# Pairing strands with a universal stress protein

The target is a nucleotide-binding universal stress protein of the UspA family, from Halobacteria. Every structure and binding effect described here comes from calculation rather than experiment.

Target sequence: MTFVVPFDGSELATAALDRAVTLGDALGEPVVAVSVVRRNDAPYARKKGWLDADEPFDLETIVERLREQVAEAAPDAEFRHTTIGRFTTDSEVARAIRGLTREVDATVVFVGSDNAGRIVSSLSSIGTKVATDVAYDVYIVRS

Starting binder: EEERFEFRVGDHKVIVPDGDKPVTVRVSNDSRRDEILFSPKPRSKKWLERMVRALRKNPSPDGLLLLLLLLMRAERKEEKK

Here is the predicted structure of the unmutated complex.
Amino acid sequence: MTFVVPFDGSELATAALDRAVTLGDALGEPVVAVSVVRRNDAPYARKKGWLDADEPFDLETIVERLREQVAEAAPDAEFRHTTIGRFTTDSEVARAIRGLTREVDATVVFVGSDNAGRIVSSLSSIGTKVATDVAYDVYIVRS
Amino acid sequence: EEERFEFRVGDHKVIVPDGDKPVTVRVSNDSRRDEILFSPKPRSKKWLERMVRALRKNPSPDGLLLLLLLLMRAERKEEKK
């Protein structure tokens, strides 16, 4: 039983991670931060701040930088990553996260989102998750 | 349509939709705005009991709020015939 935090290094994702750790410490729930990295998508990684402007794509570099950000914000949280194809949609990102939630028996998924609508609709247990039969709540941190 | 279950826990304002669709609960204060989408599946009694024990050892206003909302939701579901 685990709290899961999709993490992309944004301020709202960091706030969600902080909220998950605070609640996890209080409730005895371990926290797993998970990053989804698109293979060979240097422009996206630069936009997200995972790479400097002229850096070539390097998965190890990106993963280590994300791991360091998680460790700084939440030293006791576990960090995981997964890679997906370069031209995947936000729905496919959410599907990868749903796969992890089953692996760790997630009870709550904390989402920091400036645009929670896309992530929420993809991670929600309502309507879109009938085939997966997962039983977690979605905690949305908007500020 | 403004009739919602509204109450406070510490400095948090909590808004729970009334009726048959308790999908989203809003929790806010001066510096935070959160929303919780509850799964249609009930939480296990064992998990809820573990949370209660943890909060008795280390009380947390945020943890107590989350537990209260989960218990209120579980109780409403079990009351259905």

The 81-residue minibinder lays its fourth strand alongside the target's last strand. Binder Arg33, Glu35 and Leu37 form backbone hydrogen bonds with target Arg142, Ile140 and Val138, while Ile36 rests on target Tyr139. Salt bridges join binder Asp34 to target Arg19 and binder Glu35 to target Arg142. The following loop reaches target Asp137, and two binder helices touch target Leu23 and Leu27. This design is the current lead until a variant beats it.

## R33P + I36K

Predicted affinity falls sharply, and the variant has no reliable placement on the target. Proline lacks the backbone NH used in strand pairing, which could disrupt position 33's bonding to target Arg142. Lysine also brings a charge where Ile36 lay against the target's Tyr139 ring. Either could be responsible.

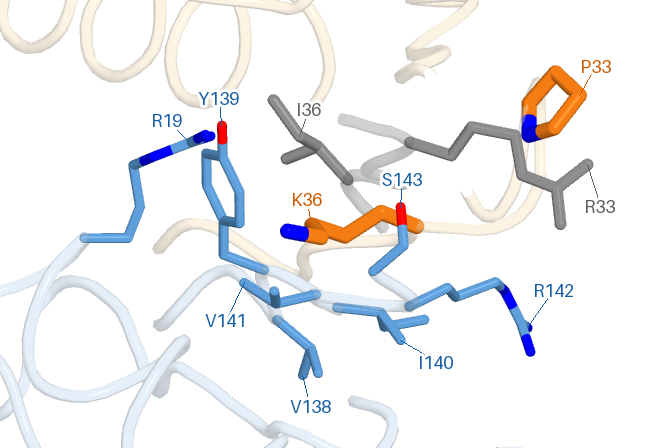
R33P + I36K overlaid on the earlier pose near target Tyr139 and Arg142, with old side chains gray, new ones orange and target residues blue. The close-ups each come from a single predicted structure, whose polar contacts are dashed; the discussion ignores those that don't recur across predictions.

## S39E + P40T + L55A

These swaps are predicted to impair binding severely, leaving the complex ill defined. Binder Ser39 sat against target Tyr136 and bonded through its backbone to Asp137, an acid that might repel glutamate. Binder Pro40 had no stable contact, but shortening Leu55 removes carbon that touched target Leu27.

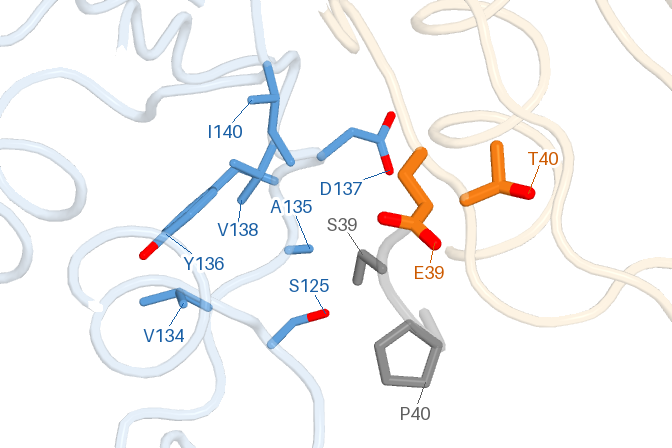
S39E + P40T overlaid on the earlier pose near target Tyr136 and Asp137.

## E35P + S39A

The calculation strongly disfavors this pair and finds no convincing pose. Binder Glu35 supplied both backbone pairing with target Ile140 and a salt bridge to Arg142. Proline is poorly suited to the first job and cannot do the second. It is the likelier culprit, though Ser39 loses its hydroxyl at the same time.

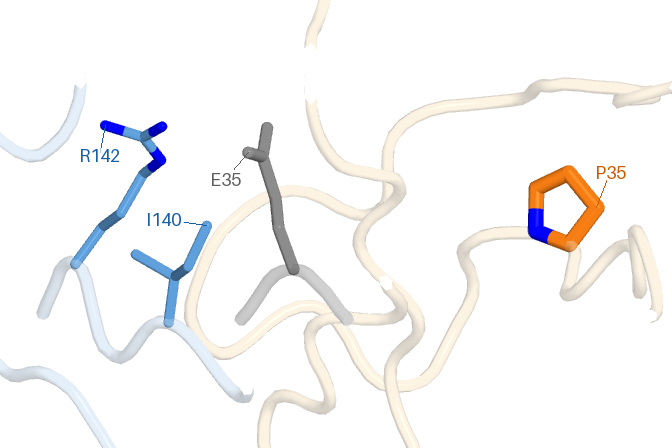
E35P overlaid on the earlier pose beside target Ile140 and Arg142.

## G63Q + L66G

The modelled interaction gets weaker. Binder Gln63 gains a contact with target Ala26, but Gly66 hardly reaches the Leu23 that leucine covered. Binder Asp62 also moves from target Leu23 to Thr22. Glycine's flexibility may unsettle the second helix, adding to the cost of the lost packing.

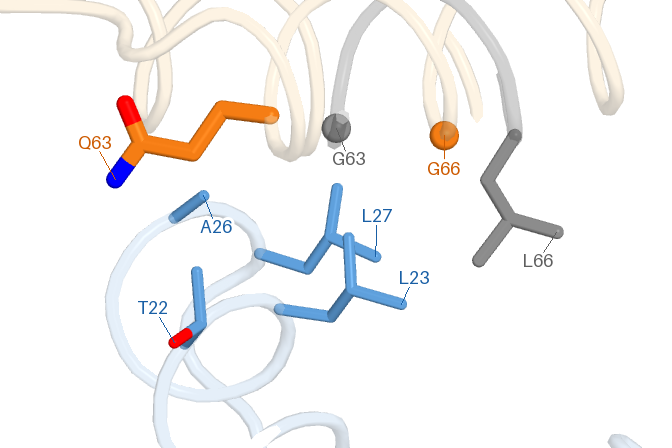
L66G + G63Q beside target Thr22, Leu23, Ala26 and Leu27.

## P22V + R33D

Predicted affinity rises, and this variant becomes the current lead. Binder position 22 has no lasting target contact before or after. Asp33 keeps the backbone bonds to target Arg142 and Ser143 and now also lies against Arg142. Removing a positive charge beside that arginine is a plausible benefit, although neither swap is tried alone.

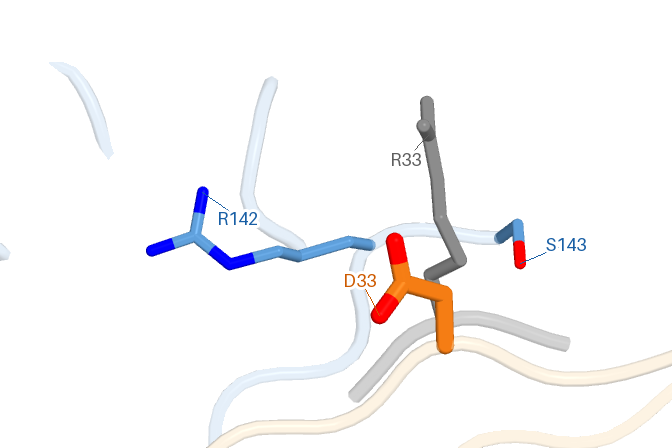
R33D beside target Arg142 and Ser143.

## I36E + L70K

This pair is predicted to be highly deleterious, and no dependable pose emerges. Binder Leu70 only grazed target Asp137, whereas Ile36 packed on Tyr139. Both charges have now fared badly at position 36, suggesting a preference for a nonpolar side chain, though each came with another swap.

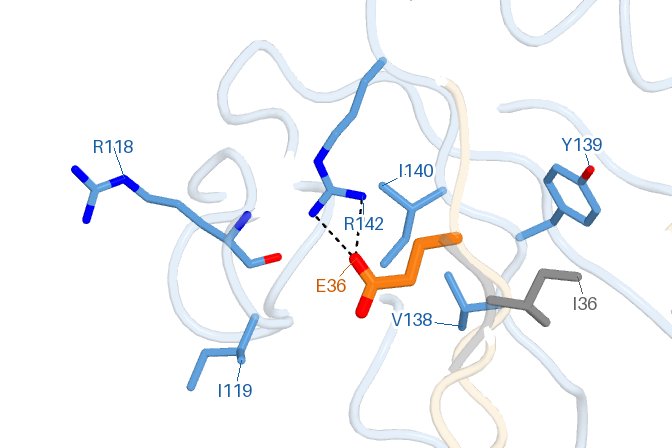
I36E near target Val138, Tyr139 and Ile140.

## R32Y + M51V + E75A

The modelled interaction gets much weaker. Binder Tyr32 still touches target Arg19 and removes a pairing of like charges, which would seem helpful. However, Val51 keeps only Leu27 of methionine's two target partners, losing Glu29, and binder Leu55 and Arg43 lose contacts too. Position 75 stays off the interface. A looser fit around the first helix may explain the drop.

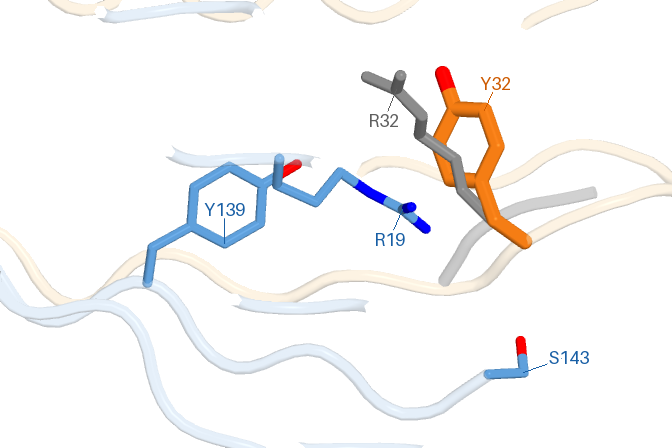
R32Y near target Arg19, Tyr139 and Ser143.

## F38Y + R43Y

Predicted affinity drops steeply, with no trustworthy docking arrangement. Binder Arg43 formed a salt bridge with target Asp137 and hydrogen bonds to the backbone of Thr107 and Ala135, a network tyrosine is unlikely to reproduce. F38Y also adds a hydroxyl to a ring that lay against Asp137, so the cause is ambiguous.

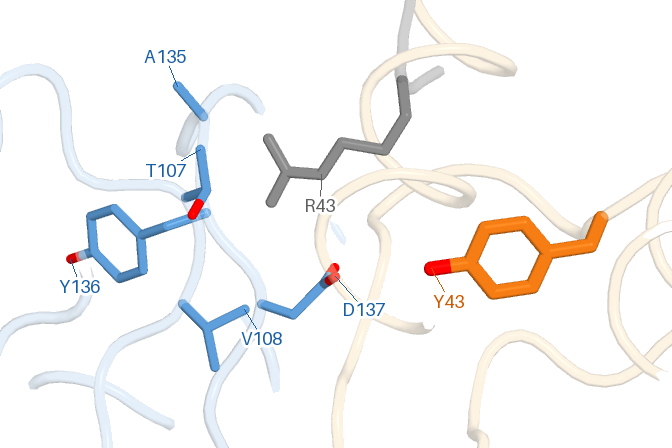
R43Y overlaid on the earlier pose near target Thr107, Ala135 and Asp137.

## L66A + L68F

The calculation favors this variant, which takes over as the current lead. Binder position 66 gives up its contact with target Leu23, while position 68, previously without a steady partner, now reaches Leu23, Val108, Asp137 and Tyr139. The pose shifts, adding a backbone bond from binder Asp33 to target Ser143 and a hydrogen bond from Ser39 to Asp137.

The phenylalanine ring may suit this largely nonpolar patch between the target's helix and sheet. Alanine also supports a helix better than the glycine tried at 66, so both swaps could contribute.

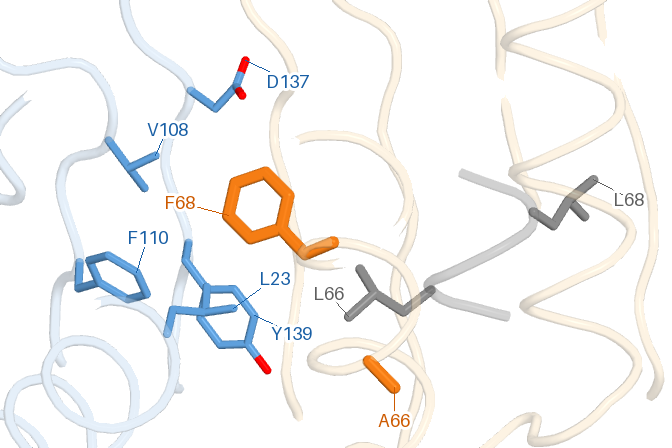
L68F + L66A near target Leu23, Val108, Asp137 and Tyr139, with the old binder overlaid on the new pose.

## D18A + S31G + P42N

Together these are predicted to impair binding greatly, and the binder's placement becomes uncertain. Binder Asp18 and Pro42 had no stable target contacts, and Ser31 merely brushed target Ser143, so lost contacts do not explain the result. The loops flanking the pairing strand may become too flexible.

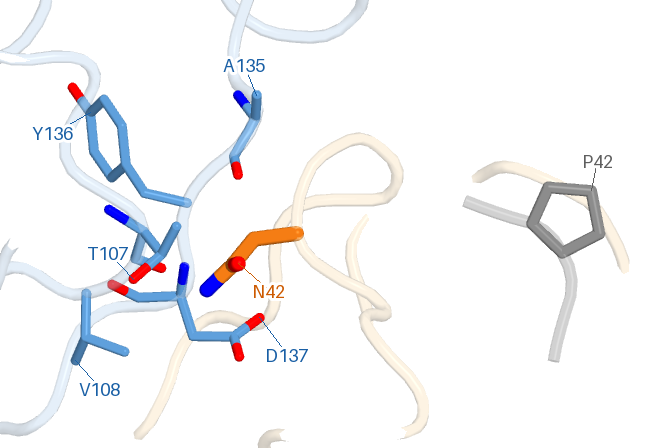
P42N overlaid on the earlier pose near target Thr107, Tyr136 and Asp137.

## D11R + I36V

Predicted affinity falls. Binder position 11 stays away from the target, and Val36 rests on target Tyr139 as isoleucine did. Binder Glu35 stops packing on Ile140, Met72 trades target Leu23 for Val108, and Pro40 and Arg73 gain contacts. These mixed changes offer no clear cause.

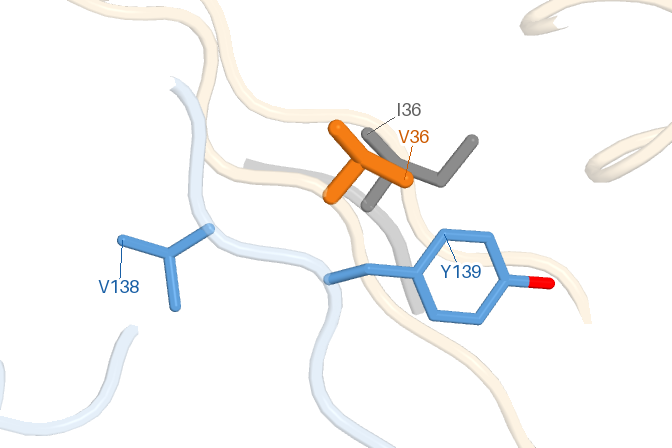
I36V beside target Val138 and Tyr139.

## L64M + F68L + L69G

This combination is predicted to be roughly neutral, so the current lead stays. Binder Met64 keeps leucine's contact with target Tyr139. Leu68 holds Leu23 and Val108 but loses Asp137 and Tyr139, and Gly69 gives up most of the packing on Leu23, Ala26 and Leu27. New contacts from binder Met72 to Val108 and Arg73 to Leu27 may compensate. In this setting, position 68 does not appear to need a ring.

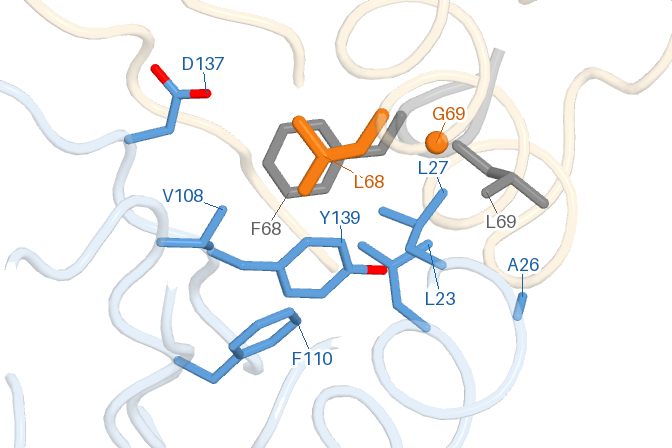
F68L + L69G near target Leu23, Ala26, Leu27, Val108 and Tyr139.

## F38D + F68Y + R73K

The calculation heavily disfavors this variant and cannot place it with confidence. Aspartate at binder position 38 would bring a negative charge near target Asp137. Tyr68 adds a hydroxyl where phenylalanine met mostly nonpolar partners, and Lys73 may not preserve arginine's hydrogen bond to the backbone of target Ala26. Any of these could matter.

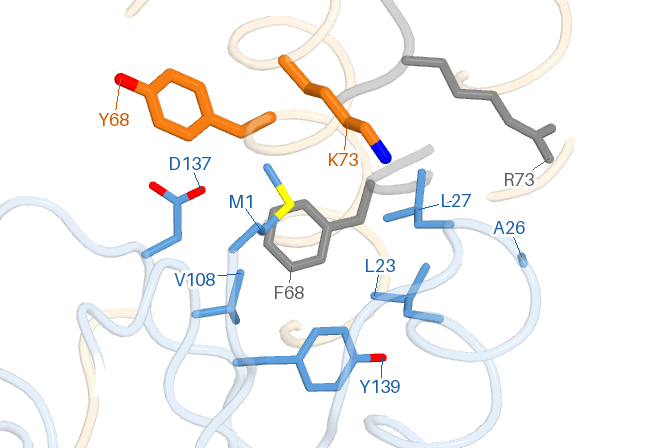
F68Y + R73K overlaid on the earlier pose near target Leu23, Ala26, Val108 and Tyr139.

## F38L + S39V

The modelled interaction becomes far weaker. Binder Leu38 makes fuller contact with target Asp137, but Val39 keeps only its backbone bond to that residue, losing serine's additional hydrogen bond and trading Tyr136 for Val134. The pose shifts, and binder Leu64 leaves Tyr139. All three replacements of Ser39 have appeared in much poorer variants, hinting that a small polar side chain belongs here, though none was tested alone.

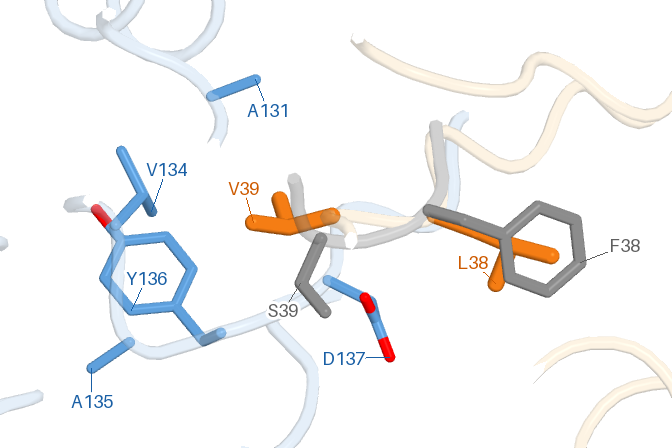
S39V + F38L near target Val134, Tyr136 and Asp137.

## E2N + P17K + I36V

These swaps are predicted to improve binding, making this the current lead. Binder positions 2 and 17 make no steady target contact, and Val36 stays on target Tyr139. In a shifted pose, binder Arg32 and Asp34 pack on target Arg19, and Arg32 hydrogen bonds to Tyr139, while Ser39 loses its extra bond to Asp137.

I36V also appeared in a weaker variant, so valine is not a dependable gain in itself. The distant swaps may act through the binder's fold or charge, but the contacts do not show how.

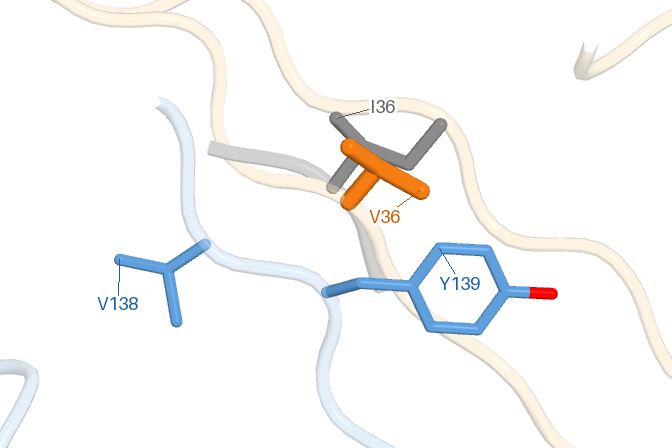
I36V next to target Val138 and Tyr139.

## E35M + V36A

This pair is predicted to be strongly deleterious, with no well-defined complex. Methionine cannot replace binder Glu35's salt bridge to target Arg142. Alanine offers target Tyr139 less surface than valine and is a poorer strand former. The backbone can still hydrogen bond in principle, which suggests that strand pairing needs side-chain support.

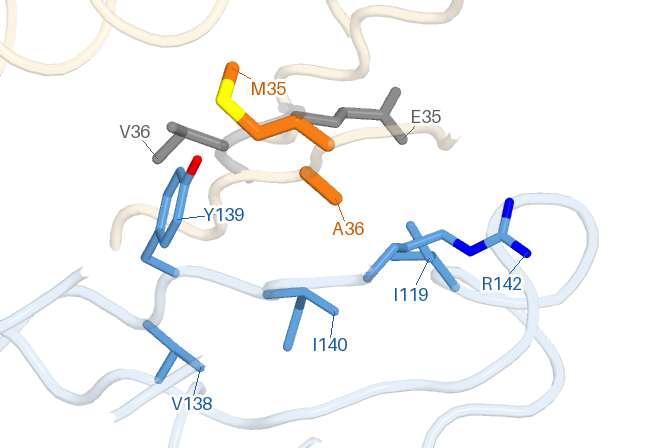
V36A + E35M near target Tyr139, Ile140 and Arg142.

## R26W + D33N

Predicted affinity is essentially unchanged, and the swaps are not kept. Binder Trp26 removes a positive charge near target Arg142 but finds no stable contact. Asn33 preserves all of aspartate's contacts with Arg142 and Ser143. Unless the two effects cancel, position 33 does not need a negative charge.

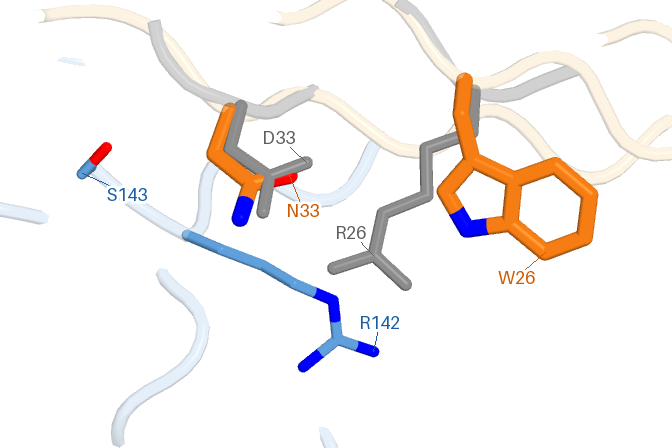
D33N + R26W near target Arg142 and Ser143.

## The resulting design

The best design carries E2N + P17K + P22V + R33D + I36V + L66A + L68F. Its predicted binding is far better than the starting design's, and its interface is modelled with confidence.

Final binder: ENERFEFRVGDHKVIVKDGDKVVTVRVSNDSRDDEVLFSPKPRSKKWLERMVRALRKNPSPDGLLALFLLLMRAERKEEKK

In this pose, binder Leu65 covers target Leu23 and Tyr139, while Ala66, Leu69 and Leu70 meet Leu27. Binder Arg73 and Arg76 form salt bridges with target Glu29 and Asp137. Phe68 is no longer among the steady contacts.

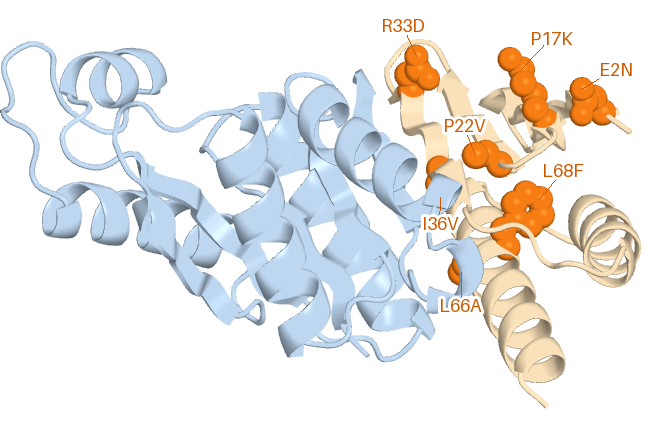
The final complex, with the target pale blue, the binder pale orange and side chains that differ from the start shown as orange spheres.

## What this target wants from a binder

The predictions favor an unbroken strand, binder residues 33 to 39, bonded along target Asp137 to Ser143. Acids at binder positions 34 and 35 complement target Arg19 and Arg142, aspartate or asparagine suits 33, and isoleucine or valine at 36 covers Tyr139. Phe38 and Ser39 are best retained. Beside the strand, the models favor a nonpolar helix face over target Leu23 and Leu27, edged by arginines, with some freedom in which residues make contact.

The calculations argue against proline in the pairing strand, a charge or alanine at 36, losing Glu35, acids near target Asp137 and glycine at 66. They also counsel care with the flanking loops. Since every variant combines swaps, these preferences are inferences rather than isolated effects.